The target is the pyrroline-5-carboxylate reductase catalytic N-terminal domain-containing protein: MKIGIIGAGNIGGNLTRRLAALGHDVSVANSRGPETLTELAEETGATPVRAEDAARGAEIVVVTVP

The starting design is an 88-residue minibinder: MRYKYEIWVAFDGETLFLADNLDDLEEPDAETIKNNSKKAYEFAKKYYPEAVKKDAIRLFVSKNVSKEDIEELIDIALEVLREELENQ

Here is the predicted structure of the unmutated complex.
Amino acid sequence: MKIGIIGAGNIGGNLTRRLAALGHDVSVANSRGPETLTELAEETGATPVRAEDAARGAEIVVVTVP
Amino acid sequence: MRYKYEIWVAFDGETLFLADNLDDLEEPDAETIKNNSKKAYEFAKKYYPEAVKKDAIRLFVSKNVSKEDIEELIDIALEVLREELENQ
Repeated sequence: MKIGIIGAGNIGGNLTRRLAALGHDVSVANSRGPETLTELAEETGATPVRAEDAARGAEIVVVTVP
Repeated sequence: MRYKYEIWVAFDGETLFLADNLDDLEEPDAETIKNNSKKAYEFAKKYYPEAVKKDAIRLFVSKNVSKEDIEELIDIALEVLREELENQ
């Protein structure tokens, strides 16, 4: 599935790792910008995106920010 | 893409709380996602006030997602929330 994740703290990062490991097409965003997510992206294969782009084409959007 | 509903998933260490908004949704931009999350939060606050004090995972689900995929996502969300509580 195409999954967009908004929030990359402890919860969002854990979701990104699990969902990418299952083979989903994961885009991940936070409030700081995709350049702050390079390490998570390299670890998982998830695509870092801007928050405004996280829902683009996604069958599911996950929101983990308060 | 149009989302059929939002599922709000919370866990207090003992009980899994699920709240949803089953209304058909317009294709979401950021404001639409925020407004639908607010509705689910207000519902959970009214009926499950202790759950809203915990971290939550909100799932916006399109109409083409299978029941089995939704159930798997809820299970993964619970595992993540459980791990977060254990690490506190």

The target's site combines a hydrophobic strand, Ile60 to Val65, with a helical face bearing Asn10, Ile11, Asn14, Leu15, Arg18 and Leu19. The binder's third strand pairs with that strand, and its second helix covers that face. All structures and binding changes here are computed, not measured. Each mutant is compared with its parent, the best design so far.

## Mutant 1

Q: Binder Ile57 packs against target Ile11 and Leu15, while Ser62 hydrogen-bonds to target Glu59's backbone. Does binding rise after Ile57→Phe/Ser62→Arg?

A: No, predicted binding falls sharply. Phe57 meets target Val62 and Thr64 instead, and Arg62 keeps the strand pairing but loses serine's extra hydrogen bond. Either change could be responsible.

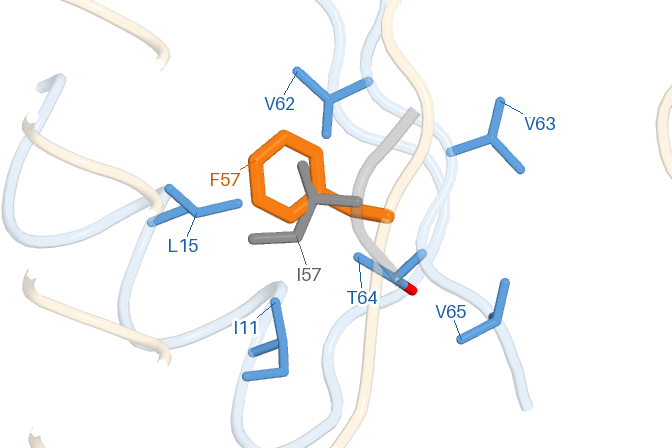
Ile57→Phe near target Ile11, Leu15, Val62 and Thr64, with the old side chain gray, the new orange and the target blue. Here and below, any dashes link polar atoms that lie close in one sampled model; the text goes by what most predictions agree on, which may be fewer bonds.

## Mutant 2

Q: Binder Leu59 touches target Val62, Asp69 touches target Met1, and Val80 rests on target Ile11, Asn14, Leu15 and Arg18. Is Leu59→Val/Asp69→Glu/Val80→Leu worth pursuing?

A: No, it is predicted to bind far worse. No reliable complex emerges, so contacts cannot explain why, though resizing tightly packed side chains may spoil the fit.

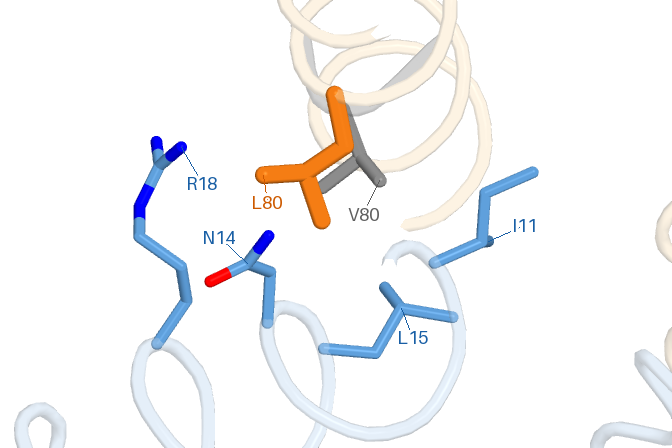
Val80→Leu beside target Ile11, Asn14, Leu15 and Arg18.

## Mutant 3

Q: Binder Tyr3 hydrogen-bonds to target Ala58 and contacts target Val61. Ile33 grazes that valine, and Leu81 grazes target Ile11. How does Tyr3→Arg/Ile33→Lys/Leu81→Gly affect the bound state?

A: The modelled bound state is greatly destabilised, with no dependable placement. Charges near hydrophobic surface and a helix-weakening glycine are all plausible causes.

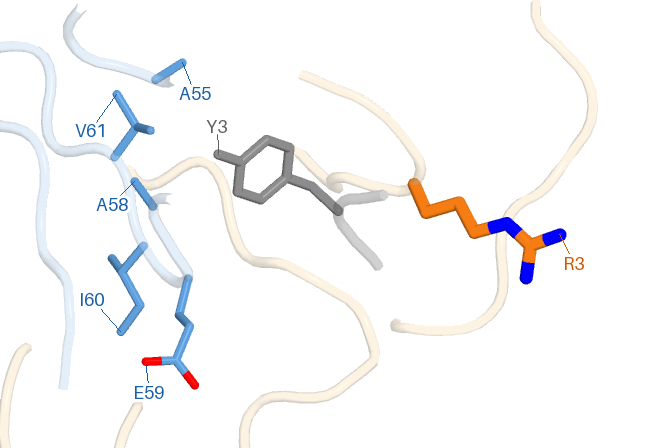
Tyr3→Arg near target Ala55, Ala58 and Val61.

## Mutant 4

Q: Binder Ile33 only brushes target Ala55, Val61 and Val63, and Leu73 contacts target Ile60. Would Ile33→Leu/Leu73→Met disrupt binding?

A: No, it enhances predicted binding and becomes the parent. Leu33 settles against target Val61, and Met73 reaches target Leu19 as well as Ile60. Both probably fill hydrophobic space better.

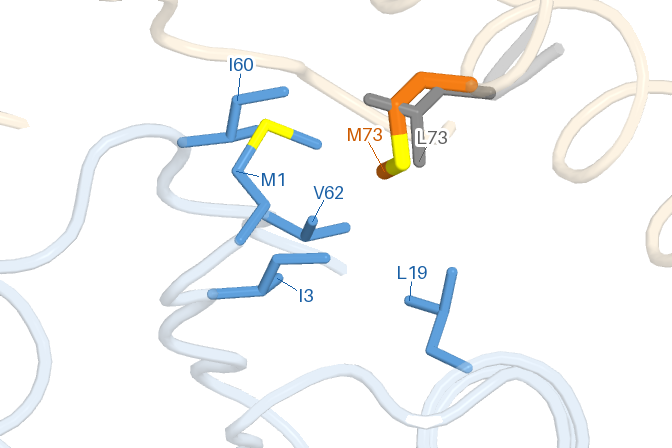
Leu73→Met among target Met1, Ile3, Leu19 and Ile60.

## Mutant 5

Q: Binder Arg58 pairs with target Val63 through the backbone and also packs against it. How does Arg58→Asn bind compared with the parent?

A: It is predicted to bind more tightly and is carried forward. Asn58 keeps only the pairing, but binder Lys34, Ser37 and Tyr41 now reach target Ile6, Val63 and Val65, respectively. The shorter side chain apparently lets the binder's first helix approach.

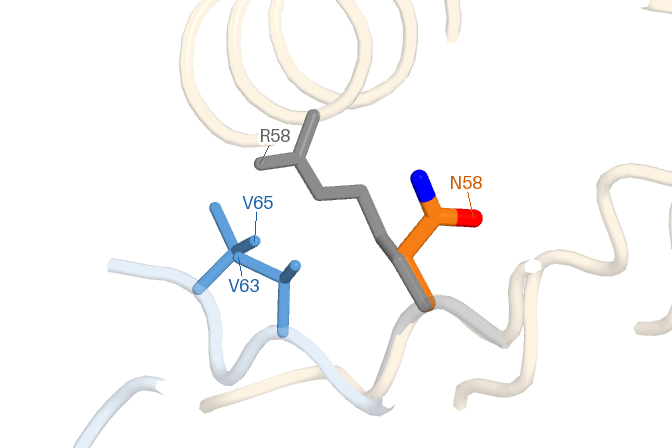
Arg58→Asn beside target Val63 and Val65.

## Mutant 6

Q: Binder Asp55 touches target Ile11, while Asn58 and Phe60 pair with target Val63 and Val61. Determine whether binding rises after Asp55→Phe/Asn58→Met/Phe60→Tyr.

A: No, predicted binding drops steeply. The pairing survives, and Met58 and Tyr60 add packing on those valines, but the binder's first helix loses target Ile6, Ala51 and Pro66. Bulk at 58 may again obstruct it, though that mutation is not isolated.

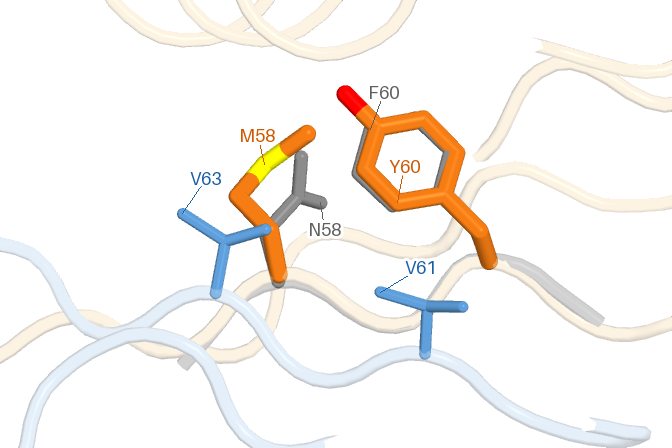
Phe60→Tyr and Asn58→Met beside target Val61 and Val63.

## Mutant 7

Q: Binder Met1 lies on target Gly57 to Glu59, Ala56 pairs with target Val65, and Glu83 bonds to target Asn14 and Arg18. Is Met1→Glu/Ala56→His/Glu83→Asp worth pursuing?

A: Not for binding, which is predicted to be about unchanged, so the parent stays. Glu1 loses target Glu59, His56 loses the pairing, and Asp83 keeps only the salt bridge to target Arg18. The contacts do not explain this tolerance.

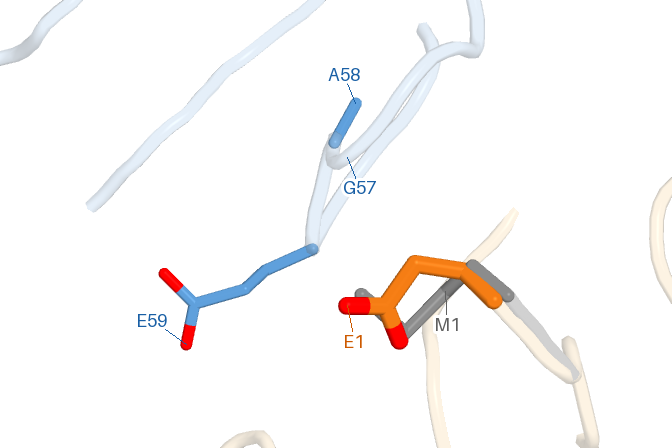
Met1→Glu beside target Gly57, Ala58 and Glu59.

## Mutant 8

Q: Binder Asn21 has no stable target contact, Glu79 forms a salt bridge with target Arg18, and Glu84 meets target Asn10, Ile11 and Asn14. Characterise the impact of Asn21→Phe/Glu79→Gln/Glu84→His on the bound state.

A: The modelled bound state is stabilised, and all three mutations are kept. Gln79 hydrogen-bonds to target Arg18, and His84 to target Asn10 while still covering Ile11. Phe21 makes no lasting contact. Neutral polar groups seem to suit this face, but credit cannot be divided.

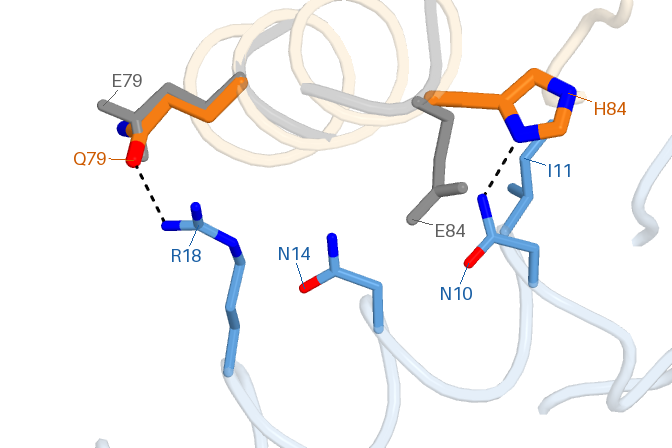
Glu84→His and Glu79→Gln facing target Asn10, Ile11, Asn14 and Arg18.

## Mutant 9

Q: Binder Trp8 and Ala19 lack steady target contacts, and Ala56 pairs with target Val65. Would Trp8→Phe/Ala19→Ile/Ala56→Thr disrupt binding?

A: No, predicted binding improves, making this the parent. Thr56 adds a hydrogen bond to target Val65's backbone, plausibly securing the end of the paired strands. Phe8 and Ile19 stay off the interface but could help through the binder's fold.

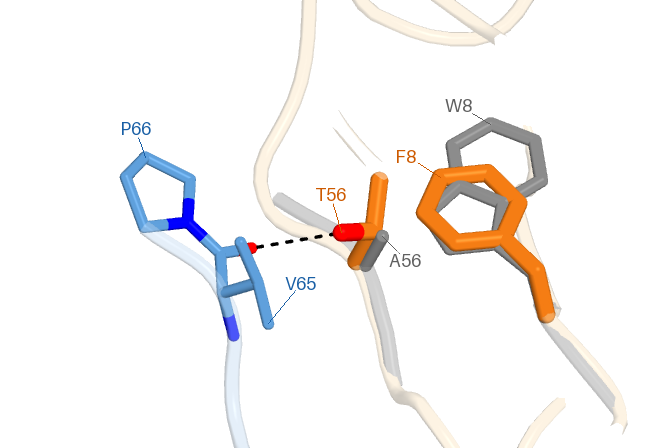
Ala56→Thr and Trp8→Phe, with target Val65 and Pro66.

## Mutant 10

Q: Binder Ile76 contacts target Arg18, Leu19 and Leu22. Describe how Ile76→Thr binds compared with the parent.

A: It is expected to bind much as the parent does and is not adopted. Thr76 retains target Arg18 and Leu19, while binder Glu72 picks up target Leu22, perhaps compensating.

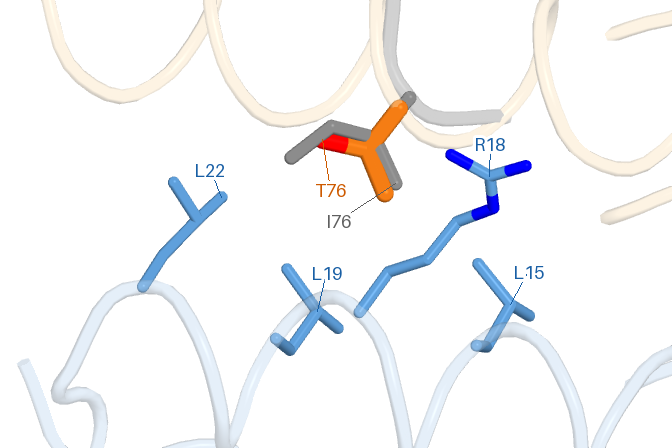
Ile76→Thr near target Leu15, Arg18, Leu19 and Leu22.

## Mutant 11

Q: Binder Met1 covers target Gly57 to Glu59, Tyr3 hydrogen-bonds to target Ala55 and Ala58, and Ala77 skims target Leu15. Does binding rise after Met1→Gln/Tyr3→His/Ala77→Tyr?

A: No, predicted binding falls heavily. Tyr77 packs on target Leu15, but Gln1 and His3 disengage, and binder Thr56 loses its strand pairing. A lost N-terminal anchor or crowding by tyrosine could be responsible.

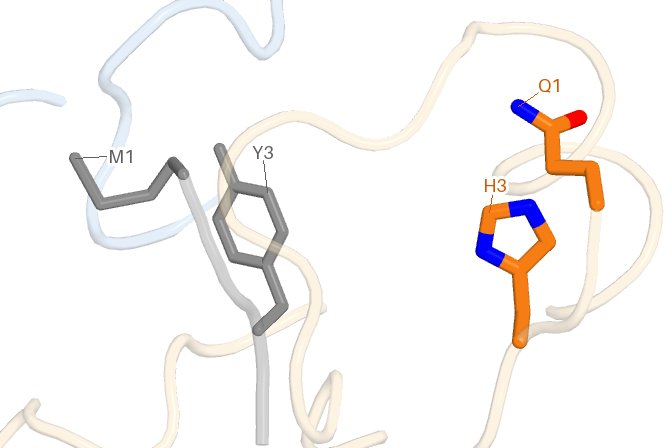
Tyr3→His and Met1→Gln, with the old binder laid onto the new pose and no target residue close enough to draw.

## Mutant 12

Q: Binder Met1 touches the target's Gly57 to Glu59 loop, while Thr56 and Ser62 hydrogen-bond to target Val65 and Glu59. Is Met1→His/Thr56→Ile/Ser62→His worth pursuing?

A: No, predicted binding is far worse, and no convincing complex forms. Losing the small hydroxyl side chains at both ends of the binder's strand is one possible cause.

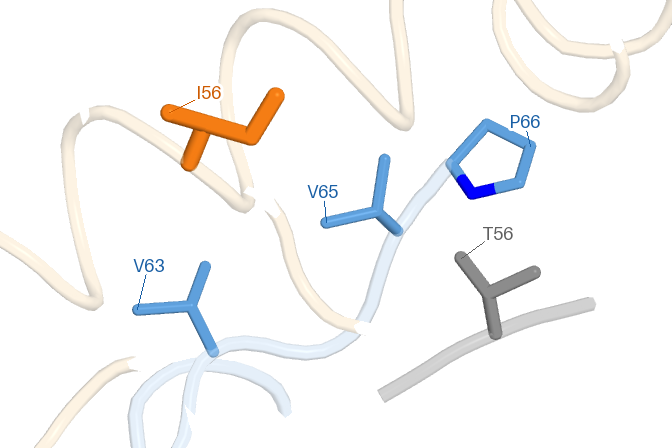
Thr56→Ile near target Val63, Val65 and Pro66, with the mutant laid onto the parent's pose.

## Mutant 13

Q: Binder Leu81 makes only glancing contact with target Ile11. What is the impact of Leu81→Trp on the bound state?

A: The modelled bound state is strongly destabilised. Trp81 packs against target Ile11, but binder Lys34 and Tyr41 lose target Ile6, Val65 and Pro66. The large ring probably shifts the binder, costing more than it gains.

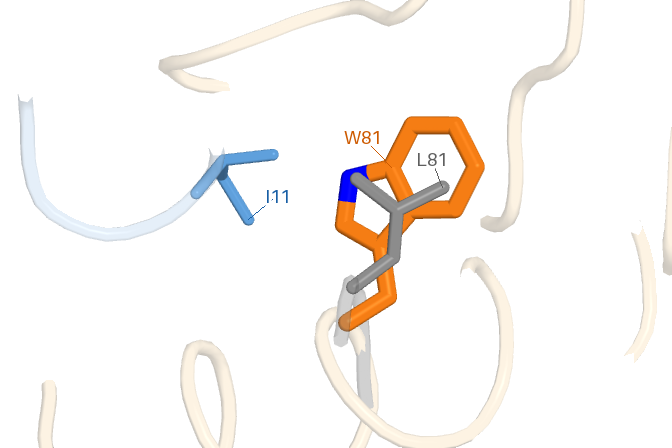
Leu81→Trp beside target Ile11.

## Mutant 14

Q: Binder Thr56 and Ser62 hydrogen-bond to the backbone of target Val65 and Glu59. Would Thr56→Met/Ser62→Asn disrupt binding?

A: Yes, predicted binding is weakened. Both positions stay paired, and Met56 packs on target Val65, but each loses its additional hydrogen bond. Packing seems a poor substitute for those bonds.

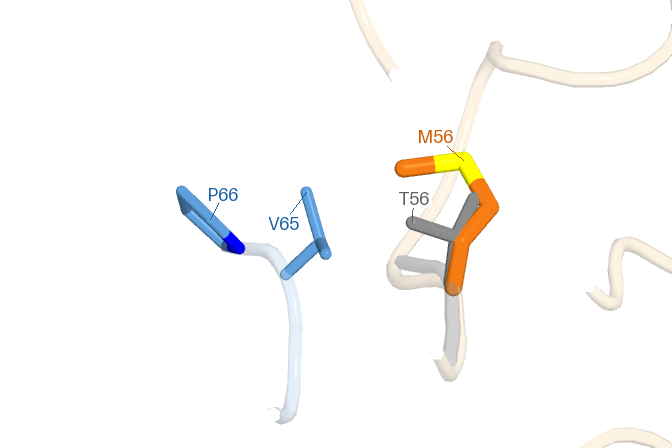
Thr56→Met beside target Val65 and Pro66.

## Mutant 15

Q: Binder Thr56 bonds to target Val65, binder Val61 brushes target Glu59 and Ile60, and Asp69 touches target Met1. How does Thr56→Leu/Val61→Met/Asp69→Tyr compare with the parent?

A: It is predicted to bind far more weakly. Without a trustworthy pose the cause is uncertain, though the hydroxyl at 56 is gone and every replacement is larger.

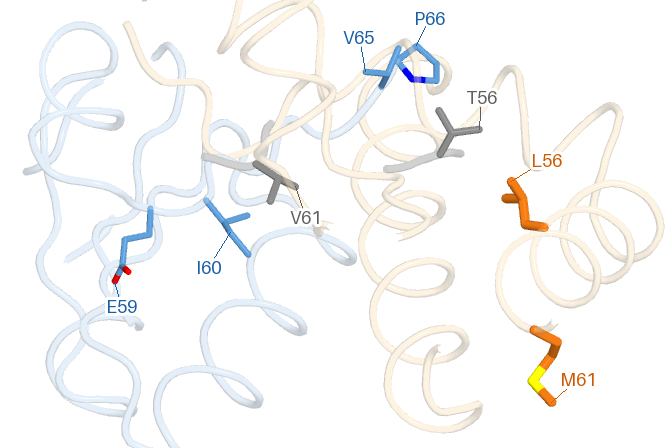
Thr56→Leu and Val61→Met near target Glu59, Ile60, Val65 and Pro66, with the mutant laid onto the parent's pose.

## Mutant 16

Q: Binder Glu83 hydrogen-bonds to target Asn14 and forms a salt bridge with target Arg18. Determine whether binding rises after Glu83→Trp.

A: No, predicted binding stays roughly flat, and the parent remains. Trp83 gives up both bonds and lies against target Asn10 and Asn14. The salt bridge appears dispensable, perhaps because water competes for exposed charges.

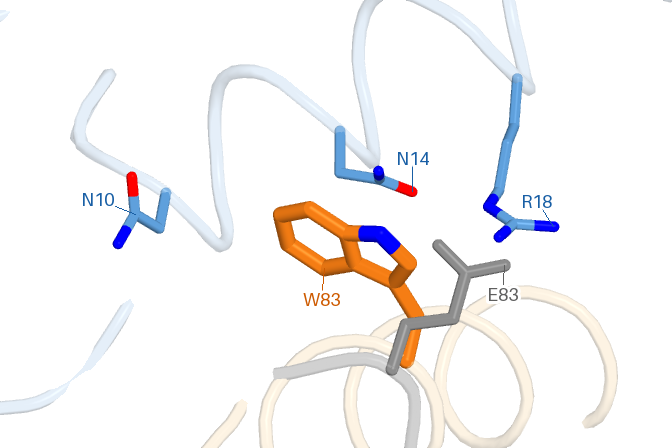
Glu83→Trp near target Asn10, Asn14 and Arg18.

## Mutant 17

Q: Binder Leu33 contacts target Val61, Glu72 hydrogen-bonds to target His24, and Glu83 bonds to target Asn14 and Arg18. Is Leu33→Phe/Glu72→Met/Glu83→Met worth pursuing?

A: Not for binding, where the prediction hardly moves. Phe33 also reaches target Ile6 and Ala55, Met72 rests on target His24, and Met83 scarcely engages. Added packing may offset the lost polar bonds.

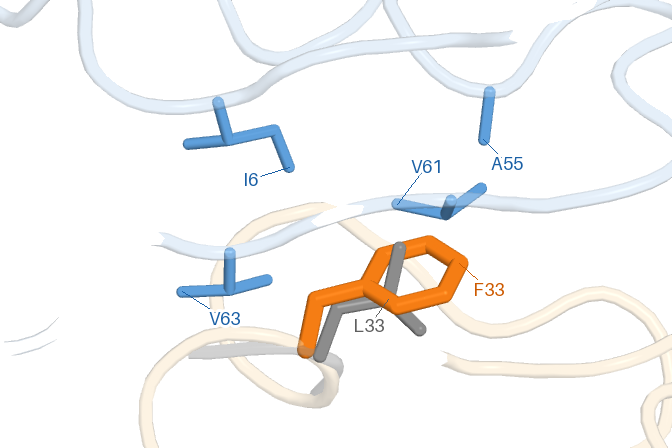
Leu33→Phe among target Ile6, Ala55, Val61 and Val63.

## Mutant 18

Q: Binder Asn58, Phe60 and Ser62 pair with target Val63, Val61 and Glu59, and Phe60 also packs on target Val63. How does Asn58→Met/Phe60→Asp/Ser62→Ala affect the bound state?

A: The modelled bound state is severely destabilised. The pairing persists and Met58 touches target Val63, but Asp60 loses the ring's packing and Ala62 the extra hydrogen bond. A charge beside the target's valines is probably costly, although any of these mutations may contribute.

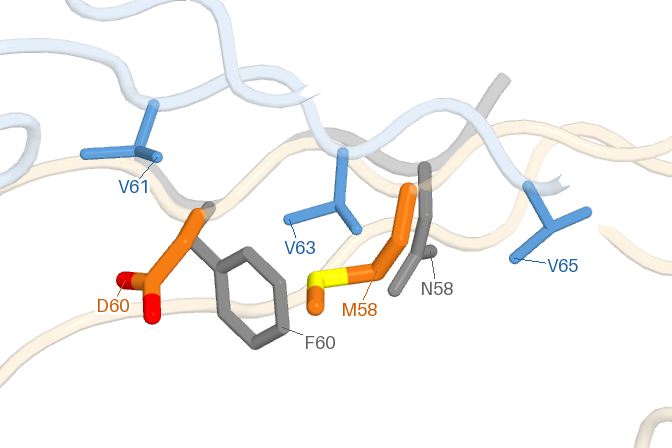
Phe60→Asp and Asn58→Met beside target Val61, Val63 and Val65.

## The best design

Mutant 9 is the best overall, with far better predicted binding than the start and a confidently modelled interface. It carries Trp8→Phe/Ala19→Ile/Asn21→Phe/Ile33→Leu/Ala56→Thr/Arg58→Asn/Leu73→Met/Glu79→Gln/Glu84→His.

Its sequence is: MRYKYEIFVAFDGETLFLIDFLDDLEEPDAETLKNNSKKAYEFAKKYYPEAVKKDTINLFVSKNVSKEDIEEMIDIALQVLREHLENQ

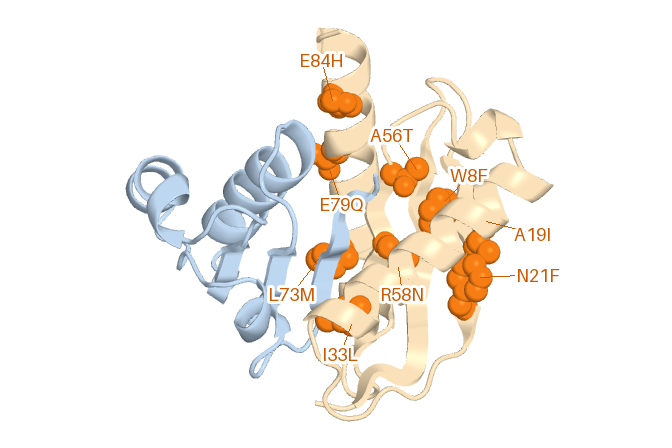
The whole final complex, with the target pale blue, the binder pale orange and side chains that differ from the start as orange spheres.

## What this target wants

The predictions favor a binder strand paired along target Glu59 to Val65, with small hydroxyl side chains at its ends (Thr56, Ser62) and a compact Asn58 that leaves room for the first helix. Binder Leu33, Ile57, Leu59, Phe60, Met73 and Val80 supply hydrophobic packing, while Tyr3 holds the target's Ala55 to Ala58 turn. Neutral polar Gln79 and His84 suit target Arg18 and Asn10. Binder position 83 tolerates varied chemistry, and 76 accepts threonine.

The predictions disfavor a bulky ring at binder position 81 and, less certainly because those mutations came in groups, long side chains at 58, hydrophobic replacements for Thr56, replacing Tyr3 or Ser62, and charges against the target's valines. A new local contact seems worthwhile only if the rest of the binder stays seated.